The target is a thiamine pyrophosphate (TPP) enzyme, TPP-binding domain-containing protein, from the Patescibacteria group.

Target sequence, numbered sequentially: MTIDNIRSQIAPTWCPGCYDFIMYLGIENALKALDIPKEKVVIVYDIGCIGNMADFFKTYAVHSLHGRSIPTAIGIKLANPELTVIVVGGDGGIYGEGTGHFIAWARSSVDISVFVSNNNLYSLTTGQTSPTTPKGSKTKSTPLGTPNEPIDPVPLAKAVNPEIDAVSVDGHNPIEVIAAFKKAILHPGFSLVDCRQICVTFGKQLDS

Starting binder, a nanobody, also numbered sequentially from its first residue: EVQLVESGGGLVQAGGSLRLSCVASGIDISNDLLAWYRQPPGNERDWVATIVFGNTFYADSVKGRFTVSRDNAKNTLYLQMNSLEPEDTATYYCWDYKADIWGQGTLVTVSS

In silico complex, binder last:
């Protein structure tokens, strides 16, 4: 089989139809389109369904502690500025467990790209309320409805860094995802791509 | 040599139905990510639907009215469009992730 040399021998194991497949293919396509060899790429994975992607690529990979993927990536980039450094995580990891790191490092201009699988839930642990879950949503952790307004990560990122490349995209639209990932990798500073998605397994909790 | 060819477009009255086809040649579309996009007159190309690993996803504007499907034996992607509205008027394109190619497009015109 002729392959791009970036895919591992392990086939992706997400739930059938999971939108994380679109992010996986989006990263592959962006790196291929930008002609970035896998030996120059480090992907730092946060805990979450999307973090299982670490098994599916041959790039250098670091599976960080929950919520610590951004500072890990910052350290890698500062140690070797020639690397393309990508962070991949869920909304729970990046905007919840890692909220302080996200804000602190989004304020910087360090050239990393942060790609977030945002399905408004902690899906890996069976669909609890996350910081982006809409107010009033009934989930396993908030059966009477979440009382808080969700975090809006793009305006928050722009508030701490007006020059940031931060965008929220429809994670269901593969060309939009690919274009945003390419732009983020090319941006000479901190970038955020917030990929809005629905968790095929637990996302129906949010319909009410 | 890899080609996508859309067909099935035409003029239809509001409330009607059309079925678009996208026939692939030179590539096996099994287990591929395929998508439908549309370009309304004078506007940019908008996403319509995606099929990947047997699962389907739809833009809010077409959800419940359009159905994407794939016939692997015929190497063909379909878009069944029901309850058509004038706002659905556009040139419809299929896109293949693996080859990163577009078809030529097929025009759908929905009259009121």
């Amino acid at each position: 089989m002729t392959i791009d040399n970036i895919r591992s021998q392990i086939a992706p194991t997400w739930c059938p139809g999971c939108y994380d497949f679109i992010m996986y293919l989006g990263i592959e396509n962006a790196l291929k389109a930008l002609d970035i060899p896998k030996e120059k790429v480090v992907i730092v994975y946060d805990i979450g369904c999307i973090g299982n992607m670490a098994d599916f690529f041959k790039t250098y990979a670091v599976h960080s502690l929950h919520g610590r993927s951004i500072p890990t990536a910052i350290g890698i980039k500062l140690a070797n500025p020639e690397l393309t450094v990508i962070v991949v995580g869920g909304d729970g990891g990046i905007y919840g467990e890692g909220t302080g790191h996200f804000i602190a490092w989004a304020r910087s201009s360090v050239d990393i790209s942060v790609f977030v699988s945002n399905n408004n839930l902690y899906s890996l642990t069976t669909g609890q309320t996350s910081p982006t879950t809409p107010k009033g949503s009934k989930t396993k952790s908030t059966p009477l409805g979440t009382p808080n307004e969700p975090i809006d990560p793009v305006p928050l990122a722009k508030a701490v860094n007006p020059e940031i490349d931060a965008v929220s995209v429809d994670g269901h639209n593969p060309i939009e995802v690919i274009a945003a990932f390419k732009k983020a990798i090319l941006h000479p500073g901190f970038s955020l791509v917030d990929c809005r998605q629905i968790c095929v397994t637990f996302g129906k909790q949010l319909d009410s | 040599e890899v080609q996508l060819v859309e067909s099935g477009g035409g003029l239809v009255q509001a409330g009607g139905s059309l079925r678009l086809s996208c026939v692939a040649s030179g590539i096996d579309i099994s287990n591929d990510l395929l998508a439908w996009y549309r370009q309304p007159p004078g506007n940019e190309r908008d996403w319509v639907a995606t099929i990947v690993f047997g699962n389907t996803f739809y833009a809010d504007s077409v959800k419940g009215r359009f159905t994407v499907s794939r016939d692997n034996a015929k190497n063909t992607l379909y878009l069944q469009m029901n309850s058509l509205e004038p706002e659905d008027t556009a040139t419809y394109y299929c896109w293949d992730y693996k080859a990163d190619i577009w078809g030529q497009g097929t025009l759908v015109t929905v009259s009121s």

All structures and binding effects described here are computed estimates, and only experiments could confirm them.

### K98E

Q: Lys98 lies in CDR3 of the binder. Is K98E predicted to be a gain-of-affinity substitution?

A: No, the model expects it to reduce affinity. Lys98 has no steady contact with the target in the parent. In the mutant, Glu98 forms a salt bridge with target Lys32, and the side chain of binder Tyr97 gains a hydrogen bond to the backbone of target Asn29. Opposite charges should suit each other here, so the contacts do not explain the loss. The parent stays as it was.

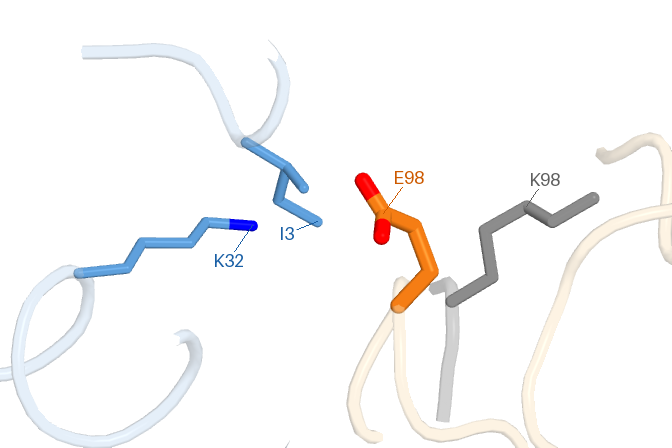
Close-up of K98E, with the old side chain in gray, the new one in orange and target residues Ile3 and Lys32 in blue. Dashes in these pictures mark polar contacts in a single prediction; the discussion ignores those that don't recur across predictions.

### F57W

Q: Phe57 is in CDR2, against Gly17 and Tyr19 of the target. By prediction, does F57W help or hurt?

A: It hurts. Trp57 still covers target Gly17 and Tyr19, reaches Ile22 and His172 as well, and hydrogen-bonds to Tyr19. On contacts alone the mutant looks richer than the parent. One possible reason, not visible in those contacts, is that the bulkier side chain fits at some cost. Phe57 is kept.

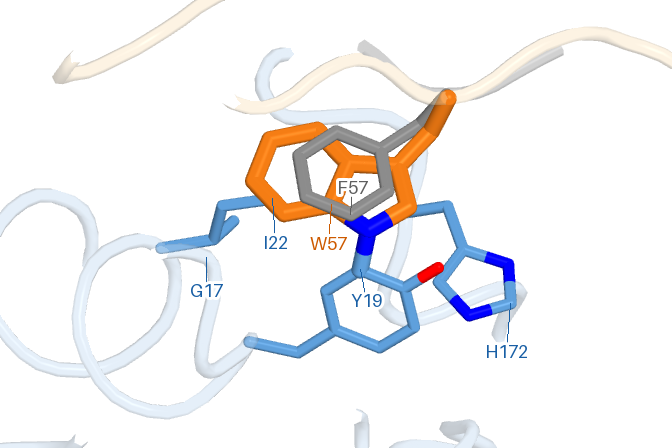
Close-up of F57W with target residues Gly17, Tyr19, His172 and Ile22.

### F57S and W95I

Q: This mutant changes CDR2 and CDR3 together. Phe57 sits against target Gly17 and Tyr19, and Trp95 against target Pro174 and Ile175. Is the pair F57S and W95I predicted to be tolerated without loss of affinity?

A: No, a large loss of affinity is predicted. The model cannot place either new side chain reliably, so no contacts can be credited to Ser57 or Ile95. The likely reason is that two broad aromatic surfaces disappear at once, leaving much less to bury against the target. The two substitutions are made together, so neither can be blamed alone. The parent is unchanged.

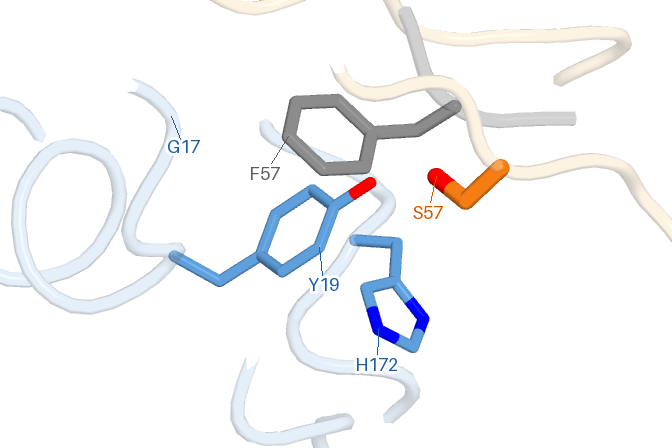
Close-up of F57S with target residues Gly17, Tyr19 and His172.

### Y97E

Q: Tyr97, in CDR3, lies against target Leu25 and Asn29, and its side chain hydrogen-bonds to Glu28 and to the backbone of Leu25. Explain whether the Y97E mutant is predicted to gain or lose affinity compared with the parent.

A: It is predicted to lose affinity. Glu97 touches target Asn29 and Ile178, and it hydrogen-bonds to Asn29 through both its side chain and its backbone. However, its negative charge sits close to that of target Glu28, and repulsion between the two probably contributes to the loss. Tyr97 remains in the parent.

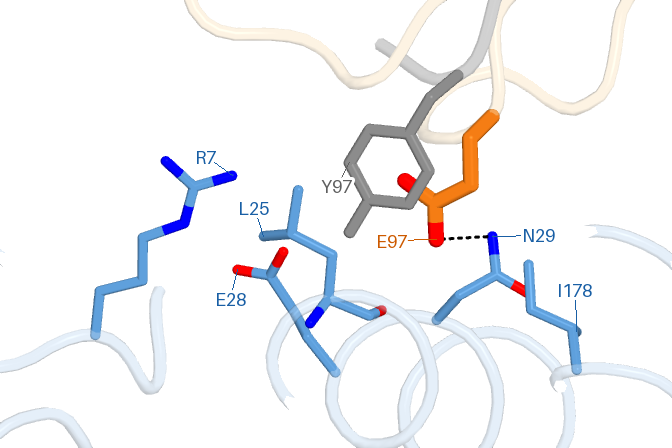
Close-up of Y97E with target residues Arg7, Leu25, Glu28, Asn29 and Ile178.

### F53L

Q: Phe53, in CDR2, stacks its bulk against target Phe21. What is predicted to happen to affinity for the target when F53L is introduced into the binder?

A: Predicted affinity falls. Leu53 makes only glancing contact with target Arg7, Phe21 and Tyr24, where the parent has a firm contact with Phe21. The likely reason is that leucine lacks the flat aromatic face that phenylalanine can offer to an aromatic neighbor. Phe53 stays.

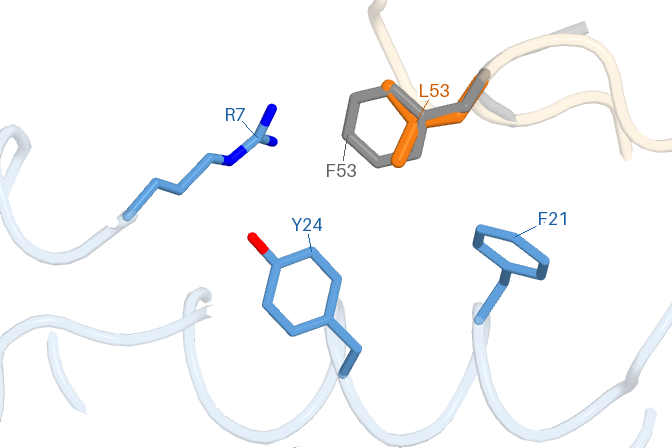
Close-up of F53L, the old binder laid onto the new pose, with target residues Arg7, Phe21 and Tyr24.

### F53W

Q: The same CDR2 position now receives a larger aromatic residue. Does F53W strengthen the predicted binding of the binder to the target?

A: Yes, stronger binding is predicted. Trp53 keeps the contact with target Phe21 and adds Tyr24 and Leu25. Nearby, binder Thr50 also comes to rest against target Pro174. The larger aromatic surface probably suits this greasy, aromatic part of the target. The mutant becomes the new parent, so Trp53 is carried forward.

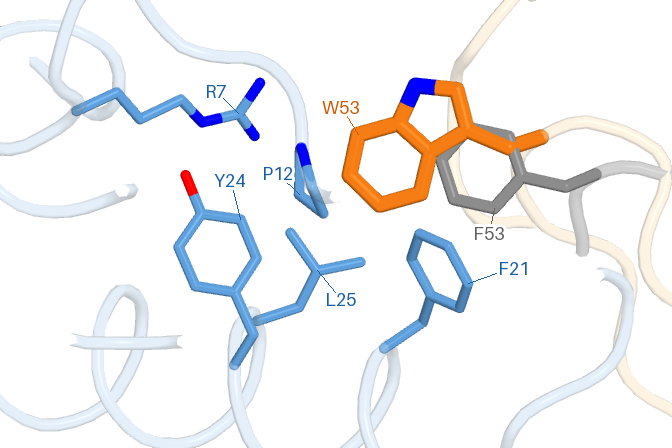
Close-up of F53W with target residues Arg7, Pro12, Phe21, Tyr24 and Leu25.

### Y97L

Q: In the new parent, the CDR3 residue Tyr97 touches target Leu25, Asn29 and Ile178, and its side chain hydrogen-bonds to Glu28 and to the backbone of Leu25. Is Y97L predicted to be a gain-of-affinity substitution?

A: No, reduced affinity is predicted. Leu97 keeps all three packing contacts but makes neither hydrogen bond, and binder Thr50 loses its contact with target Pro174. A greasy side chain is plausibly a poor match for a spot beside charged Glu28 and polar Asn29. Tyr97 is retained.

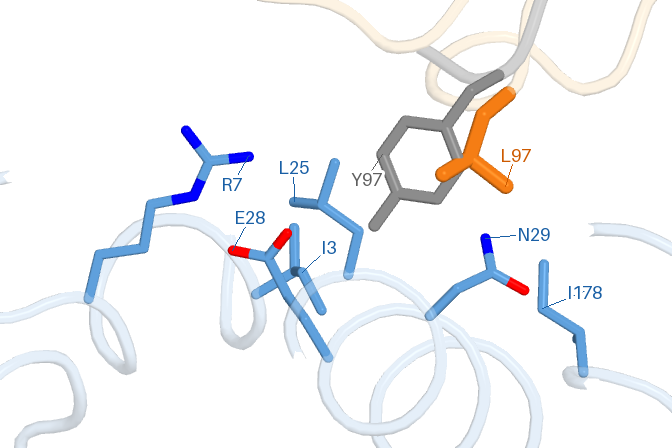
Close-up of Y97L with target residues Ile3, Arg7, Leu25, Glu28, Asn29 and Ile178.

### N55M

Q: Asn55, in CDR2, rests against target Pro16 and Gly17, and its side chain hydrogen-bonds to the backbone of Gly17. Does N55M help or hurt, as the model sees it?

A: It hurts, and by a large margin. Met55 only grazes target Gly17 and Val200, and the hydrogen bond is gone. The probable reason is polarity: asparagine can satisfy the exposed backbone of Gly17, while methionine offers mainly a greasy surface. The parent keeps Asn55.

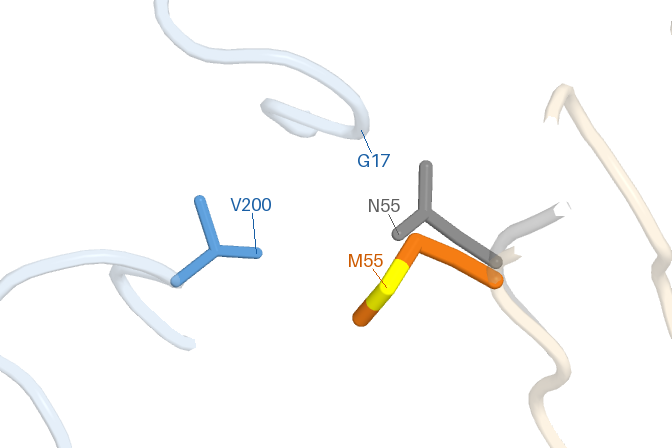
Close-up of N55M, the old binder laid onto the new pose, with target residues Gly17 and Val200.

### T50V

Q: Thr50, in CDR2, sits against target Pro174. Valine has nearly the same size and shape but no hydroxyl group. Is T50V predicted to be tolerated without loss of affinity?

A: No, a large loss of affinity is predicted. Val50 still lies against target Pro174, so the contacts recorded for this pair do not explain the result. The missing hydroxyl is the obvious chemical difference, and losing its polarity may matter here. Thr50 stays in the parent.

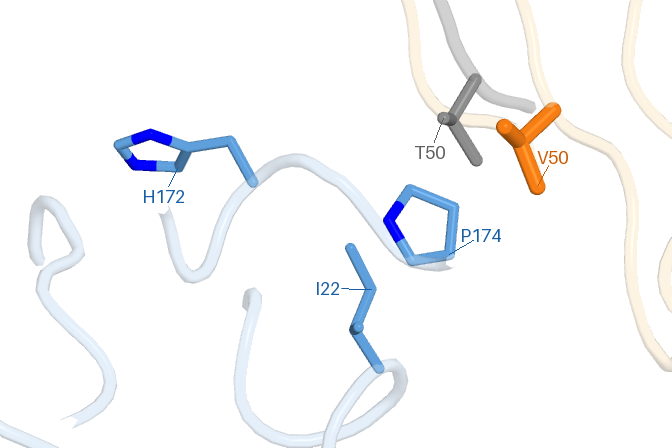
Close-up of T50V with target residues Ile22, His172 and Pro174.

### N55E and F57V

Q: Two CDR2 residues change together. Asn55 contacts target Pro16 and Gly17, with a side-chain hydrogen bond to the backbone of Gly17. Phe57 covers target Gly17, Cys18, Tyr19, Ile22 and His172. Explain whether the N55E and F57V mutant is predicted to gain or lose affinity compared with the parent.

A: It is predicted to lose affinity. Glu55 shifts to target Val200, and Val57 keeps only Tyr19 and His172. Binder Trp95 gains Leu25, but binder Leu33 loses Leu25 and Pro174, and Thr50 loses Pro174. Reduced contact around Gly17 is a reasonable explanation, though the pair does not show which substitution costs more. The parent is unchanged.

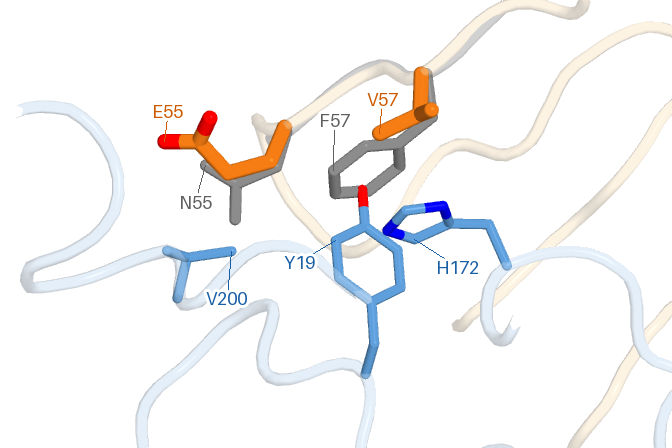
Close-up of N55E and F57V, the old binder laid onto the new pose, with target residues Tyr19, His172 and Val200.

### W53Y

Q: Trp53, in CDR2, covers target Phe21, Tyr24 and Leu25. What is predicted to happen to affinity when W53Y is introduced into the binder?

A: Predicted affinity falls. Tyr53 still meets target Phe21 and Leu25 but loses Tyr24. Away from the substitution, the side chain of binder Tyr97 loses its hydrogen bond to the backbone of Leu25. Tyrosine is aromatic but smaller than tryptophan, so it probably covers too little of this surface. Trp53 stays.

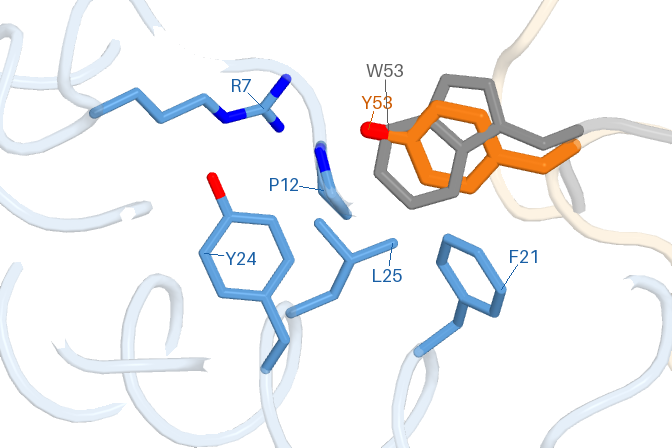
Close-up of W53Y with target residues Arg7, Pro12, Phe21, Tyr24 and Leu25.

### Y97S

Q: Tyr97, in CDR3, still contacts target Leu25, Asn29 and Ile178 and hydrogen-bonds through its side chain to Glu28 and the backbone of Leu25. Does Y97S strengthen the predicted binding of the binder to the target?

A: Yes, stronger binding is predicted, even though Ser97 itself does little more than brush target Asn29. The gains lie elsewhere in the binder: the backbone of Asn31 hydrogen-bonds to target Arg7, Ala35 reaches Pro174, and Trp95 reaches Ile178. A small side chain may leave room for its neighbors to settle closer. Ser97 joins Trp53 in the new parent.

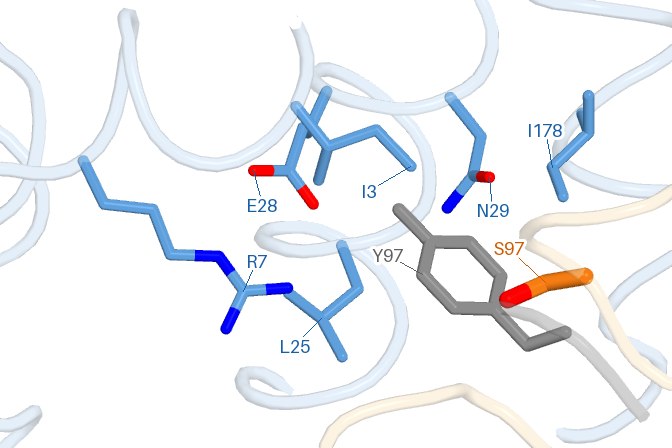
Close-up of Y97S with target residues Ile3, Arg7, Leu25, Glu28, Asn29 and Ile178.

### L33I

Q: Leu33, in CDR1, sits against target Ile22 and Leu25. Is L33I predicted to be a gain-of-affinity substitution?

A: No, predicted affinity is about unchanged. Ile33 keeps both contacts and adds target Pro174, while the backbone of binder Lys98 loses a hydrogen bond to Lys32. The two side chains are equally greasy and similar in size, which probably explains the small effect. The parent keeps Leu33.

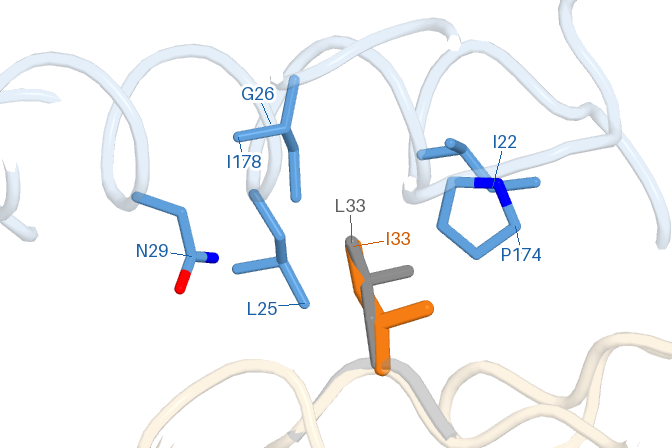
Close-up of L33I with target residues Ile22, Leu25, Gly26, Asn29, Pro174 and Ile178.

### L33Y

Q: The same CDR1 position, against target Ile22 and Leu25, now receives an aromatic residue. Does L33Y help or hurt in the model?

A: It hurts, with a large predicted loss. Tyr33 keeps Ile22 and Leu25 and adds Pro174, while binder Trp47 gains Pro174 and Trp53 gains Arg7. Against that, Ala35 loses Pro174, Phe57 loses His172, and the Thr50 side chain loses its hydrogen bond to the backbone of His172. The larger ring probably disturbs its neighbors. Leu33 stays.

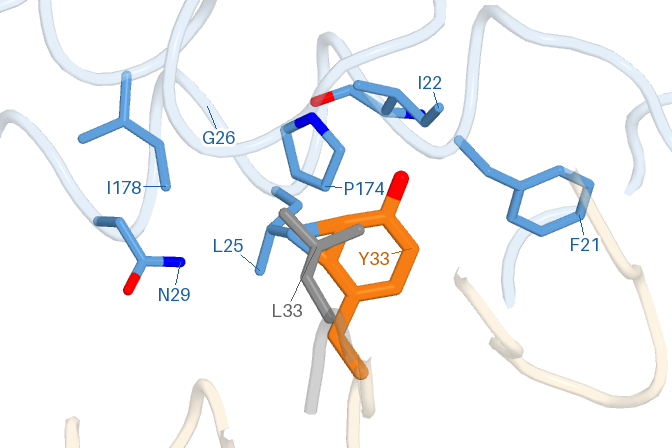
Close-up of L33Y with target residues Phe21, Ile22, Leu25, Gly26, Asn29, Pro174 and Ile178.

### L33M and F57H

Q: CDR1 and CDR2 change together. Leu33 touches target Ile22 and Leu25, and Phe57 covers Gly17, Cys18, Tyr19, Ile22 and His172. Is the pair L33M and F57H predicted to be tolerated without loss of affinity?

A: Yes, and predicted affinity even improves. Met33 keeps its contacts and adds target Pro174. His57 keeps Tyr19, Ile22 and His172 but gives up Gly17 and Cys18. Histidine is a smaller, more polar aromatic, which may suit this mixed surface, but the pair does not show which substitution brings the gain. Both are carried forward.

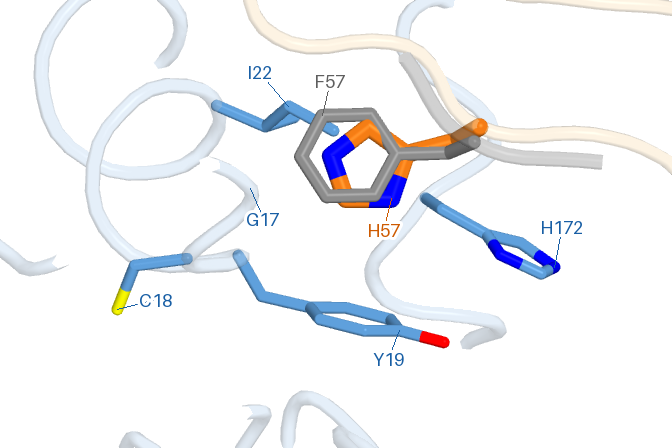
Close-up of F57H with target residues Gly17, Cys18, Tyr19, Ile22 and His172.

### The overall best

This last mutant is the overall best, carrying L33M, F53W, F57H and Y97S. It is predicted to bind far better than the starting nanobody.

Final binder sequence: EVQLVESGGGLVQAGGSLRLSCVASGIDISNDMLAWYRQPPGNERDWVATIVWGNTHYADSVKGRFTVSRDNAKNTLYLQMNSLEPEDTATYYCWDSKADIWGQGTLVTVSS

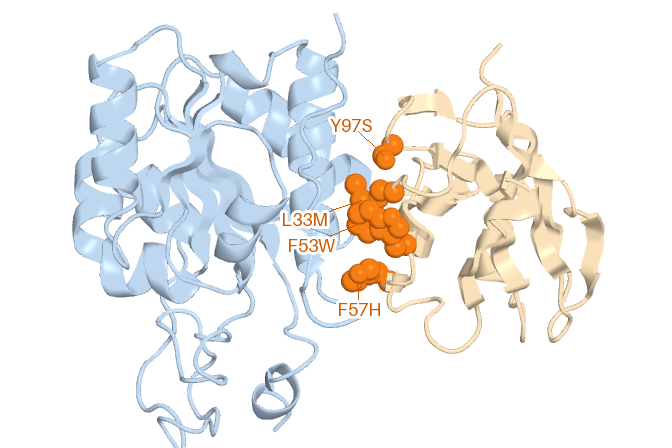
The whole final complex, with the target in pale blue, the binder in pale orange and the side chains that differ from the start as orange spheres.

### What this target wants from a binder

The predictions favor a broad aromatic side chain at position 53, where tryptophan covers target Phe21, Tyr24 and Leu25; phenylalanine, tyrosine and leucine all fare worse. Position 55 favors asparagine, whose side chain hydrogen-bonds to the backbone of Gly17. Methionine there is very costly, and glutamate fails in company with F57V. Position 50 favors threonine over valine.

Position 33 favors a flexible or compact greasy residue against Ile22 and Leu25, and tyrosine is best avoided. Position 57 seems to favor a modest aromatic: tryptophan alone is worse, while the evidence on serine, valine and histidine comes only from paired substitutions. At position 97, small, polar serine is preferred to tyrosine, leucine and glutamate, and negative charge near Glu28 looks unwise. At position 98, lysine is preferred to glutamate, despite the latter's salt bridge.

Trp95 lies against Pro174, Ile175 and Ile178 and looks worth keeping, though it is replaced only alongside Phe57. Framework residues Tyr37, Trp47 and Trp102 also line the interface, around His172, Asn173 and Ile175, but no substitution tests them. More contacts do not always mean better predicted binding: F57W and L33Y both add some and still lose.